User: What surface does this nanobody cover on its target, the small ribosomal subunit protein eS17 from a Candidatus Bathyarchaeota archaeon?

Target: MGKIRTAMIKGLAKEFVNKYPDRFTASFEENKQLLKELGVFPSKRIRNQVAGYIVRIIKRIKKANV

Starting nanobody: EVQLVESGGGLVQAGGSLGLSCSASGLTFSDYSMGWYRQAPGKQREFVARIHPDGSAFYADTVKGRFTISRDNAKNTVYLQMNSLKPEDTAVYYCSSKRGILLEYWGQGTLVTVSS

In silico complex, binder last:
Amino acid sequence: MGKIRTAMIKGLAKEFVNKYPDRFTASFEENKQLLKELGVFPSKRIRNQVAGYIVRIIKRIKKANV
Amino acid sequence: EVQLVESGGGLVQAGGSLGLSCSASGLTFSDYSMGWYRQAPGKQREFVARIHPDGSAFYADTVKGRFTISRDNAKNTVYLQMNSLKPEDTAVYYCSSKRGILLEYWGQGTLVTVSS
Repeated sequence: MGKIRTAMIKGLAKEFVNKYPDRFTASFEENKQLLKELGVFPSKRIRNQVAGYIVRIIKRIKKANV
Repeated sequence: EVQLVESGGGLVQAGGSLGLSCSASGLTFSDYSMGWYRQAPGKQREFVARIHPDGSAFYADTVKGRFTISRDNAKNTVYLQMNSLKPEDTAVYYCSSKRGILLEYWGQGTLVTVSS
């Protein structure tokens, strides 16, 4: 159960960053608001988890390009 | 050299209005999304509003309906019109510019104080 939900969160996060590479930031609140406007999610909890994972993706990309 | 310079901060009574502006230089302004963030004493910096090159905008829930972000590409300037101000809006307001994930610049901030 947890692994399946985690894989879904990661997959959605990667899909959003790939589709909108210029829109997301390292700000959780900003990404959360943007996701509210861009997509439909099963729940606020899943949307927030996706927003959180997007922050991790953005931070990783920034760190790799020092 | 990229520079972002905020202006328009000051003291205003609750219920009042204040307009902020941020002038950008050293970048192709029309390619950048522009944003406003704020930081109150003892708190983490929080998102306020963002406007993309195509003019689409979005806002934090705490400011929706009271704040309006706009941009003037001819003047390389982004604006934040703040209406119905509350003491909770007191903060240093920062301008941000962003293109892609890696190009991100910040201004020095302008102080907004809302008195009760």

Model: It covers the target's loop around D22 and R23, a helical face bearing E30, Q33, L34, K36 and E37, and another bearing I58, I61, K62 and N65. The nanobody's framework and CDR2 meet the first helix, CDR3 meets the second, and both CDRs reach the loop. Numbering is sequential along each chain, with no antibody scheme. All structures and binding effects here are computed, not measured.

User: What happens with R50K in CDR2, plus I101L and E104W in CDR3?

Model: Computed binding falls sharply, and the mutant has no reliable placement. Originally, R50 and E104 form salt bridges with the target's E30 and K62, while I101 rests against its I58, I61 and K62. Tryptophan cannot supply that negative charge, but no single mutation can be blamed.

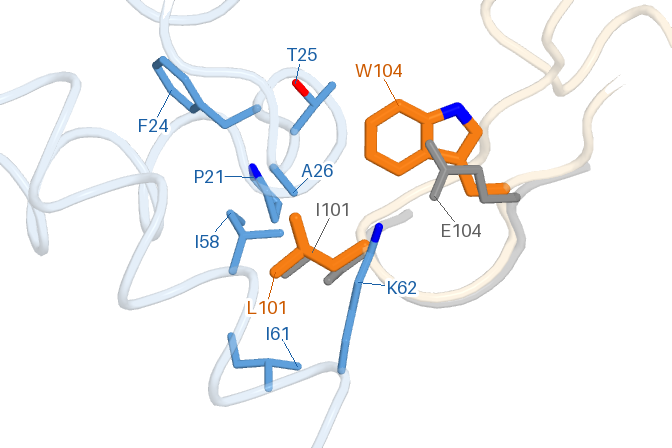
I101L and E104W laid onto the earlier pose near target I58, I61 and K62, with old side chains gray, new ones orange and target residues blue. Dashes in these pictures mark polar contacts in a single prediction; the text goes by what most predictions agree on, which may be fewer bonds.

User: And S56N in CDR2?

Model: Predicted binding is about the same. Serine and asparagine both merely graze the target's R23, so the starting sequence remains the working design.

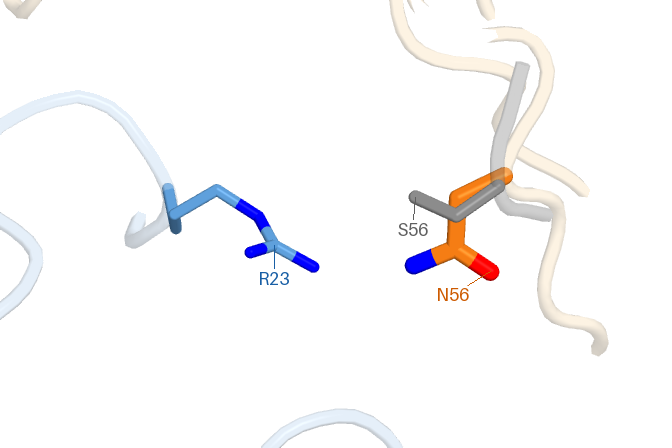
S56N beside target R23.

User: What about H52Y, also in CDR2?

Model: Computed binding goes up. Histidine lies against the target's R23, and tyrosine keeps that contact while adding a hydrogen bond to it. A larger aromatic ring with a hydroxyl plausibly suits arginine's flat, charged end. This mutant becomes the working design.

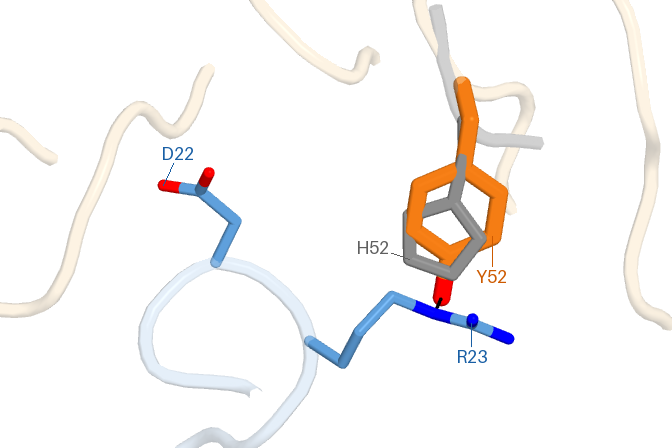
H52Y with target D22 and R23.

User: What does Y52N do?

Model: Predicted binding is much weaker, with no trustworthy pose. Asparagine can form hydrogen bonds, but it probably lacks the reach and broad face that tyrosine offers the target's R23.

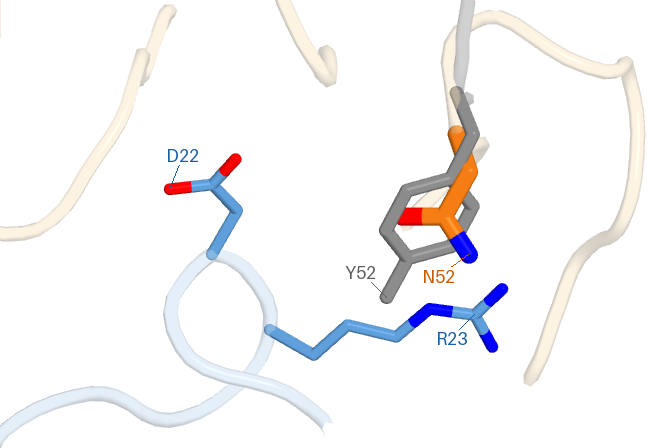
Y52N with target D22 and R23.

User: How about D54E in CDR2 with I101L?

Model: Computed binding goes down. Neither acid at 54 makes a lasting target contact in this setting. At 101, leucine keeps the target's P21 and I61 but trades I58 for V17, a shift that does not clearly explain the loss.

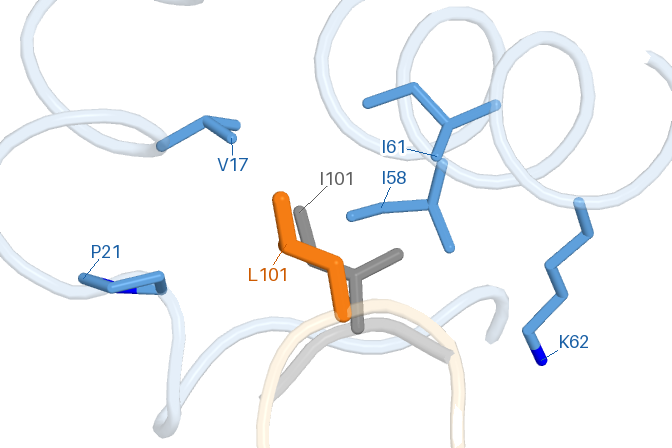
I101L among target V17, P21, I58 and I61.

User: And R50Y?

Model: There is a large drop in computed binding, and no dependable pose emerges. Arginine pairs with the target's E30, and neutral tyrosine cannot replace that salt bridge, which is the likely cause.

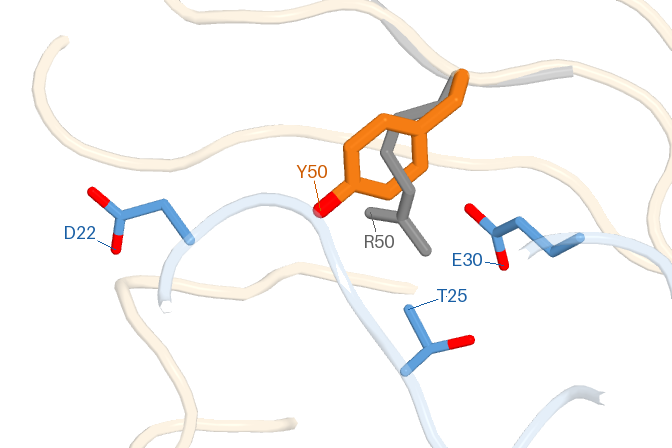
R50Y laid onto the earlier pose near target T25 and E30.

User: What about Y52P?

Model: Predicted binding is weaker. Proline loses both the packing and the hydrogen bond with the target's R23. The nanobody's D54 gains a salt bridge to that arginine, apparently too little to compensate.

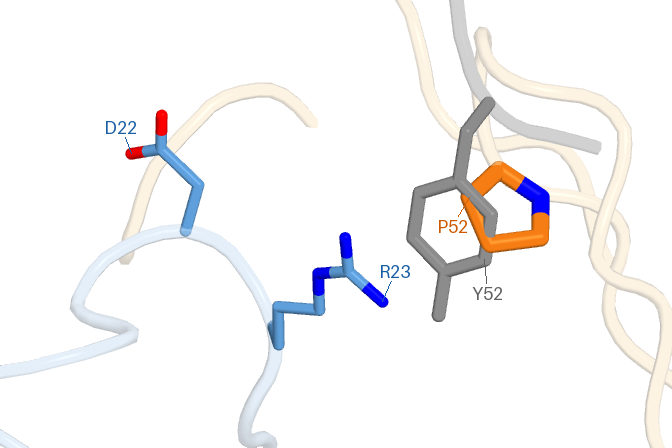
Y52P near target D22 and R23.

User: Suppose S33D in CDR1 accompanies Y52N?

Model: Computed binding declines. N52 only brushes the target's R23, and D33 brushes its D22, where serine made no lasting contact. The nanobody's K98 and G100 also lose hydrogen bonds to the target loop. The drop is smaller than with Y52N alone, so S33D seems to soften it, but the H52Y mutant stays the working design.

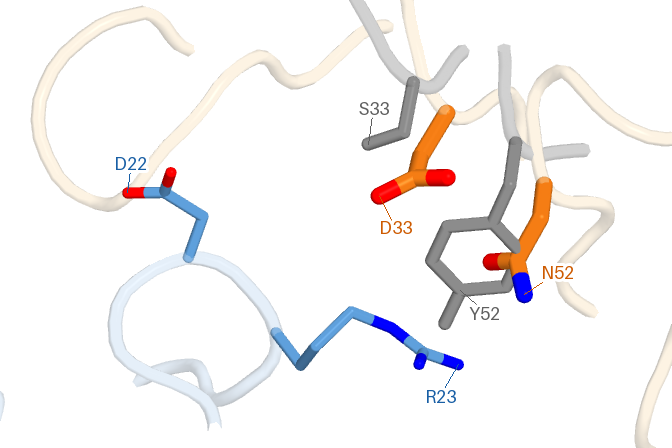
S33D and Y52N near target D22 and R23.

User: What comes of D54E and I101L together with F58L in CDR2?

Model: Predicted binding is stronger, and all three carry forward. E54 now forms a salt bridge with the target's R23. L58 keeps phenylalanine's contacts with the target's Q33 and L34 but releases E37, while L101 touches P21 and I61 and releases I58. Since the other two mutations lower computed binding without it, F58L makes the difference in this combination. Perhaps the smaller side chain lets CDR2 settle differently.

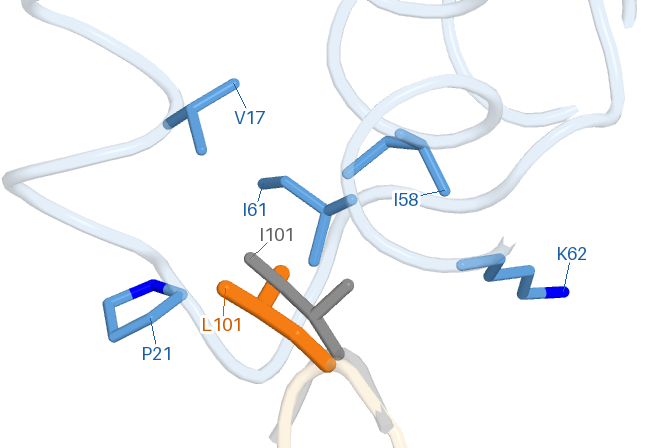
I101L near target P21, I58 and I61.

User: And Y52N, L101F and E104F?

Model: Computed binding drops steeply, leaving no credible pose. The mutant removes the ring against the target's R23, enlarges the residue facing P21 and I61, and removes the acid paired with K62. Y52N was damaging alone, so the phenylalanines cannot be judged separately.

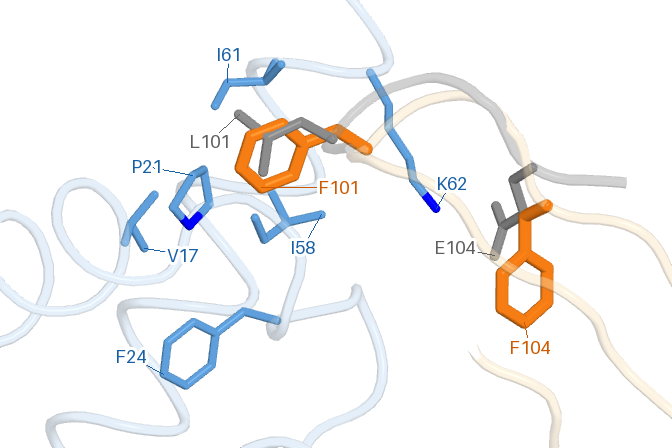
L101F and E104F near target P21, I61 and K62.

User: What does D31I in CDR1 change?

Model: Computed binding is essentially unchanged. Neither residue holds a contact with the target, which probably explains why such different chemistry is tolerated. The working design keeps D31.

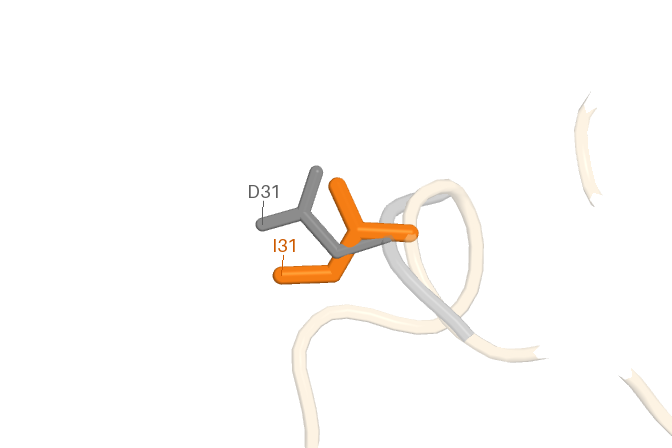
D31I, with no target residue close enough to draw.

User: How do Y52E, A57Y and L58V fare in CDR2?

Model: Predicted binding is far weaker. E52 gains a salt bridge with the target's R23, but E54 loses its own, so the arginine only changes partners. Y57 loses alanine's faint contact with the target's E37, while V58 touches Q33, L34 and E37. The nanobody's G100 also loses its backbone hydrogen bond to D22. Any of the mutations could contribute.

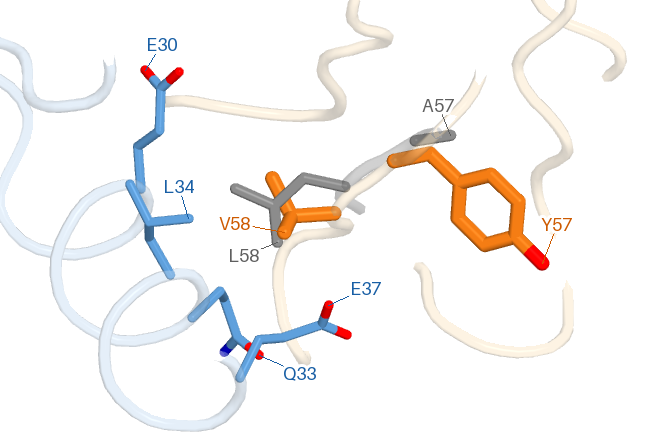
A57Y and L58V near target Q33, L34 and E37.

User: What about L58F with K98Y and E104D in CDR3?

Model: Computed binding goes down sharply, and the placement is uncertain. L58F reverses a helpful mutation. K98Y replaces a lysine that touches the target's T25 and hydrogen-bonds to its F24 backbone, and E104D shortens the acid reaching K62. Their effects cannot be separated.

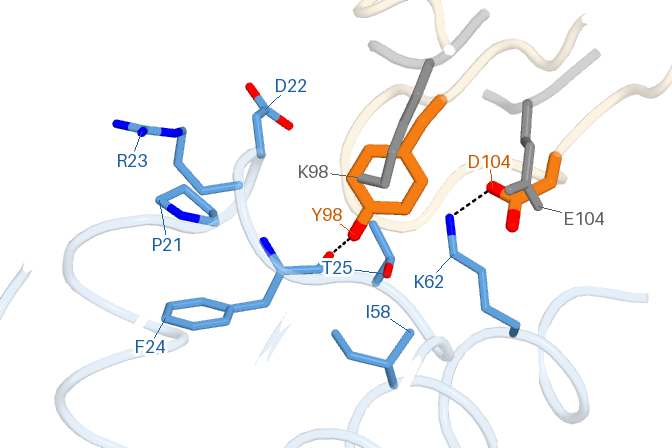
K98Y and E104D near target F24, T25 and K62.

User: And R50Y in the current working design?

Model: Predicted binding is again much weaker, with no reliable pose. Here R50 both lies against the target's E30 and pairs with its charge. The same result in two backgrounds suggests that this pair anchors the interface.

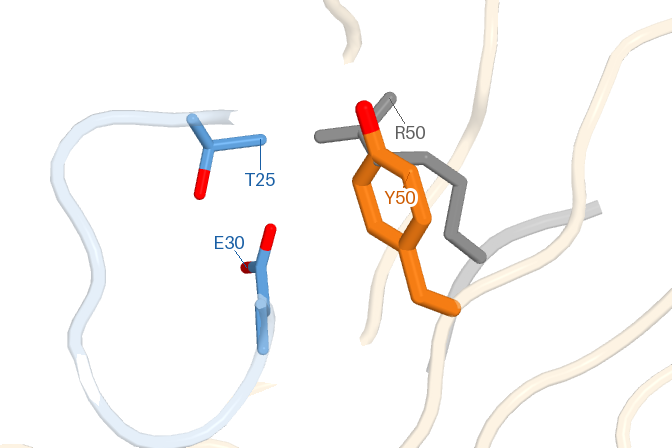
R50Y near target T25 and E30.

User: What happens with Y52R?

Model: Computed binding goes down. The new arginine reaches the target's E37 for a salt bridge, but it puts positive charge beside R23, where tyrosine lay. E54 loses its bridge to R23 too, so repulsion and rearrangement may outweigh the new pair.

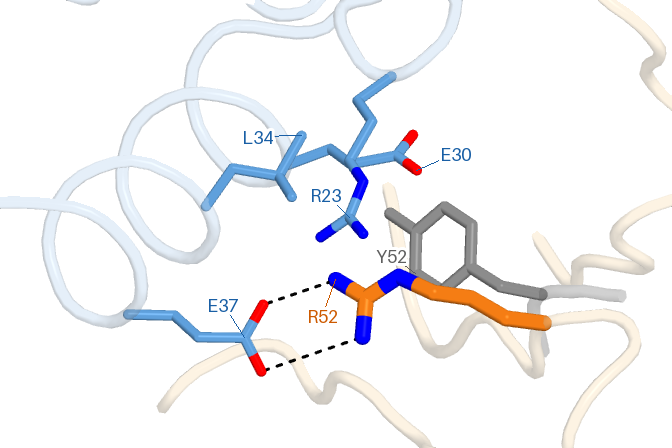
Y52R near target R23 and E37.

User: And P53T in CDR2 with K98N?

Model: Predicted binding is stronger, making this the working design. Neither residue at 53 holds a target contact, and N98 only skims the target's T25, giving up lysine's hydrogen bond to F24. The gain may be indirect. The nanobody's K64 leaves the like-charged target K36 and pairs with E37, its Y37 meets target S27, and its L101 trades I61 for V17. Neither mutation can take the credit alone.

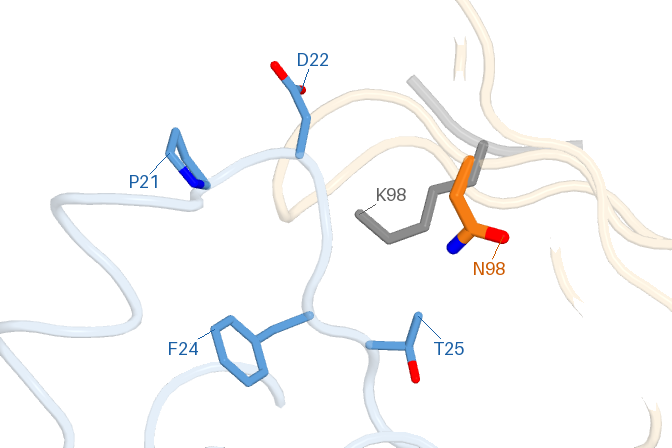
K98N near target F24 and T25.

User: What about Y52E, E54Q and N98H?

Model: Computed binding falls a long way. E52 pairs with the target's R23 but lacks tyrosine's packing, neutral Q54 loses its salt bridge there, and H98 drops the light contact with T25. Once more, moving the acid to 52 accompanies a loss, though other mutations come with it.

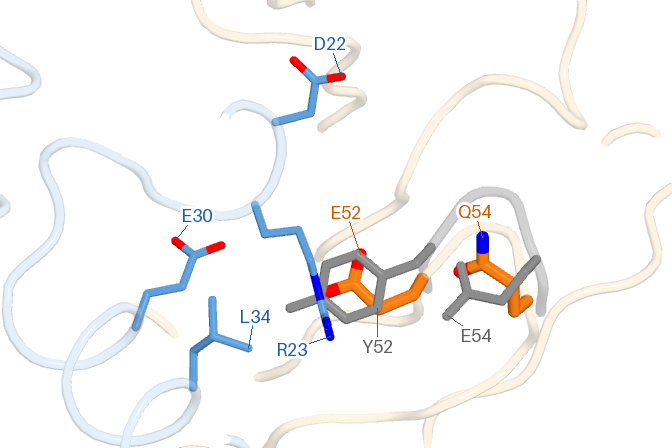
Y52E and E54Q near target D22 and R23.

User: How does Y52N do with L101I and L102T in CDR3?

Model: Predicted binding is far weaker. N52 scarcely reaches the target's R23, and E54 loses its bridge. I101 shifts from the target's V17 and P21 toward I61 and K62. The smaller, polar T102 keeps only N65, whereas leucine also covers I61 and K62. Lost nonpolar contact may add to the cost of Y52N.

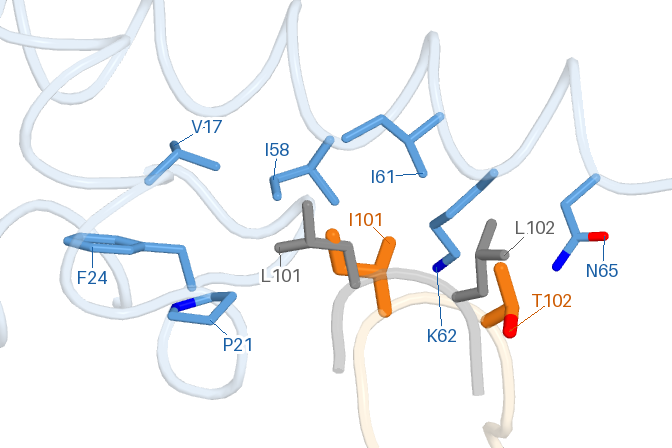
L101I and L102T near target V17, P21, I61, K62 and N65.

User: And L58H?

Model: Computed binding goes down substantially. Leucine fits against the target's Q33, L34 and E37, while histidine keeps the first two and hydrogen-bonds to E37. The contacts alone do not explain so large a loss. Possibly a rigid, polar ring is costly to bury beside L34.

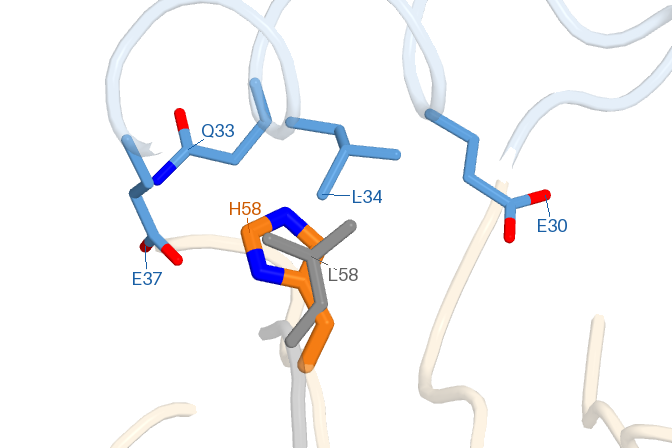
L58H against target Q33, L34 and E37.

User: Which design comes out best overall?

Model: The one carrying H52Y, P53T, D54E, F58L, K98N and I101L. Its predicted binding is far stronger than the starting nanobody's, and its interface is modelled with confidence.

Final nanobody: EVQLVESGGGLVQAGGSLGLSCSASGLTFSDYSMGWYRQAPGKQREFVARIYTEGSALYADTVKGRFTISRDNAKNTVYLQMNSLKPEDTAVYYCSSNRGLLLEYWGQGTLVTVSS

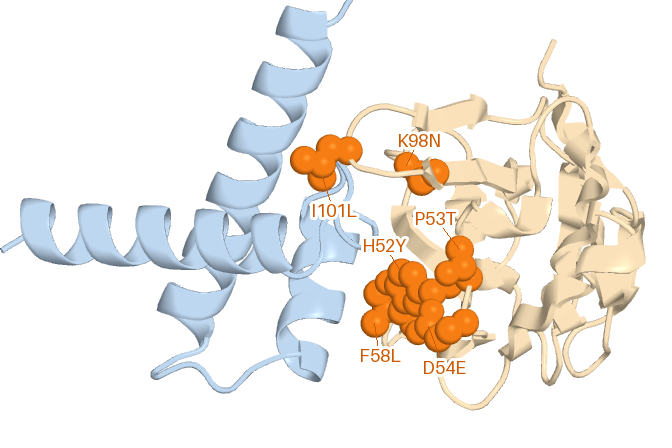
The final complex, with the target pale blue, the nanobody pale orange and side chains that differ from the start as orange spheres.

User: So what does this target want from a binder?

Model: The predictions favor arginine at 50 for the target's E30, with the nanobody's Y37 and F47 alongside. For the target's R23, they favor tyrosine at 52, supported by glutamate at 54. Against its Q33, L34 and E37, they favor leucine at 58.

In CDR3, the favored design places leucines at 101 and 102 over the target's V17, P21, I58, I61 and K62, with G100 hydrogen-bonding to D22 and E104 pairing with K62. Its framework D61 and K64 complement the target's K36 and E37. None of these positions is mutated alone, so their individual importance is less certain.

The predictions argue against tyrosine at 50, histidine at 58, and asparagine, proline or a charged residue at 52. An extra hydrogen bond or salt bridge is not enough when it displaces a side chain that already suits the surface.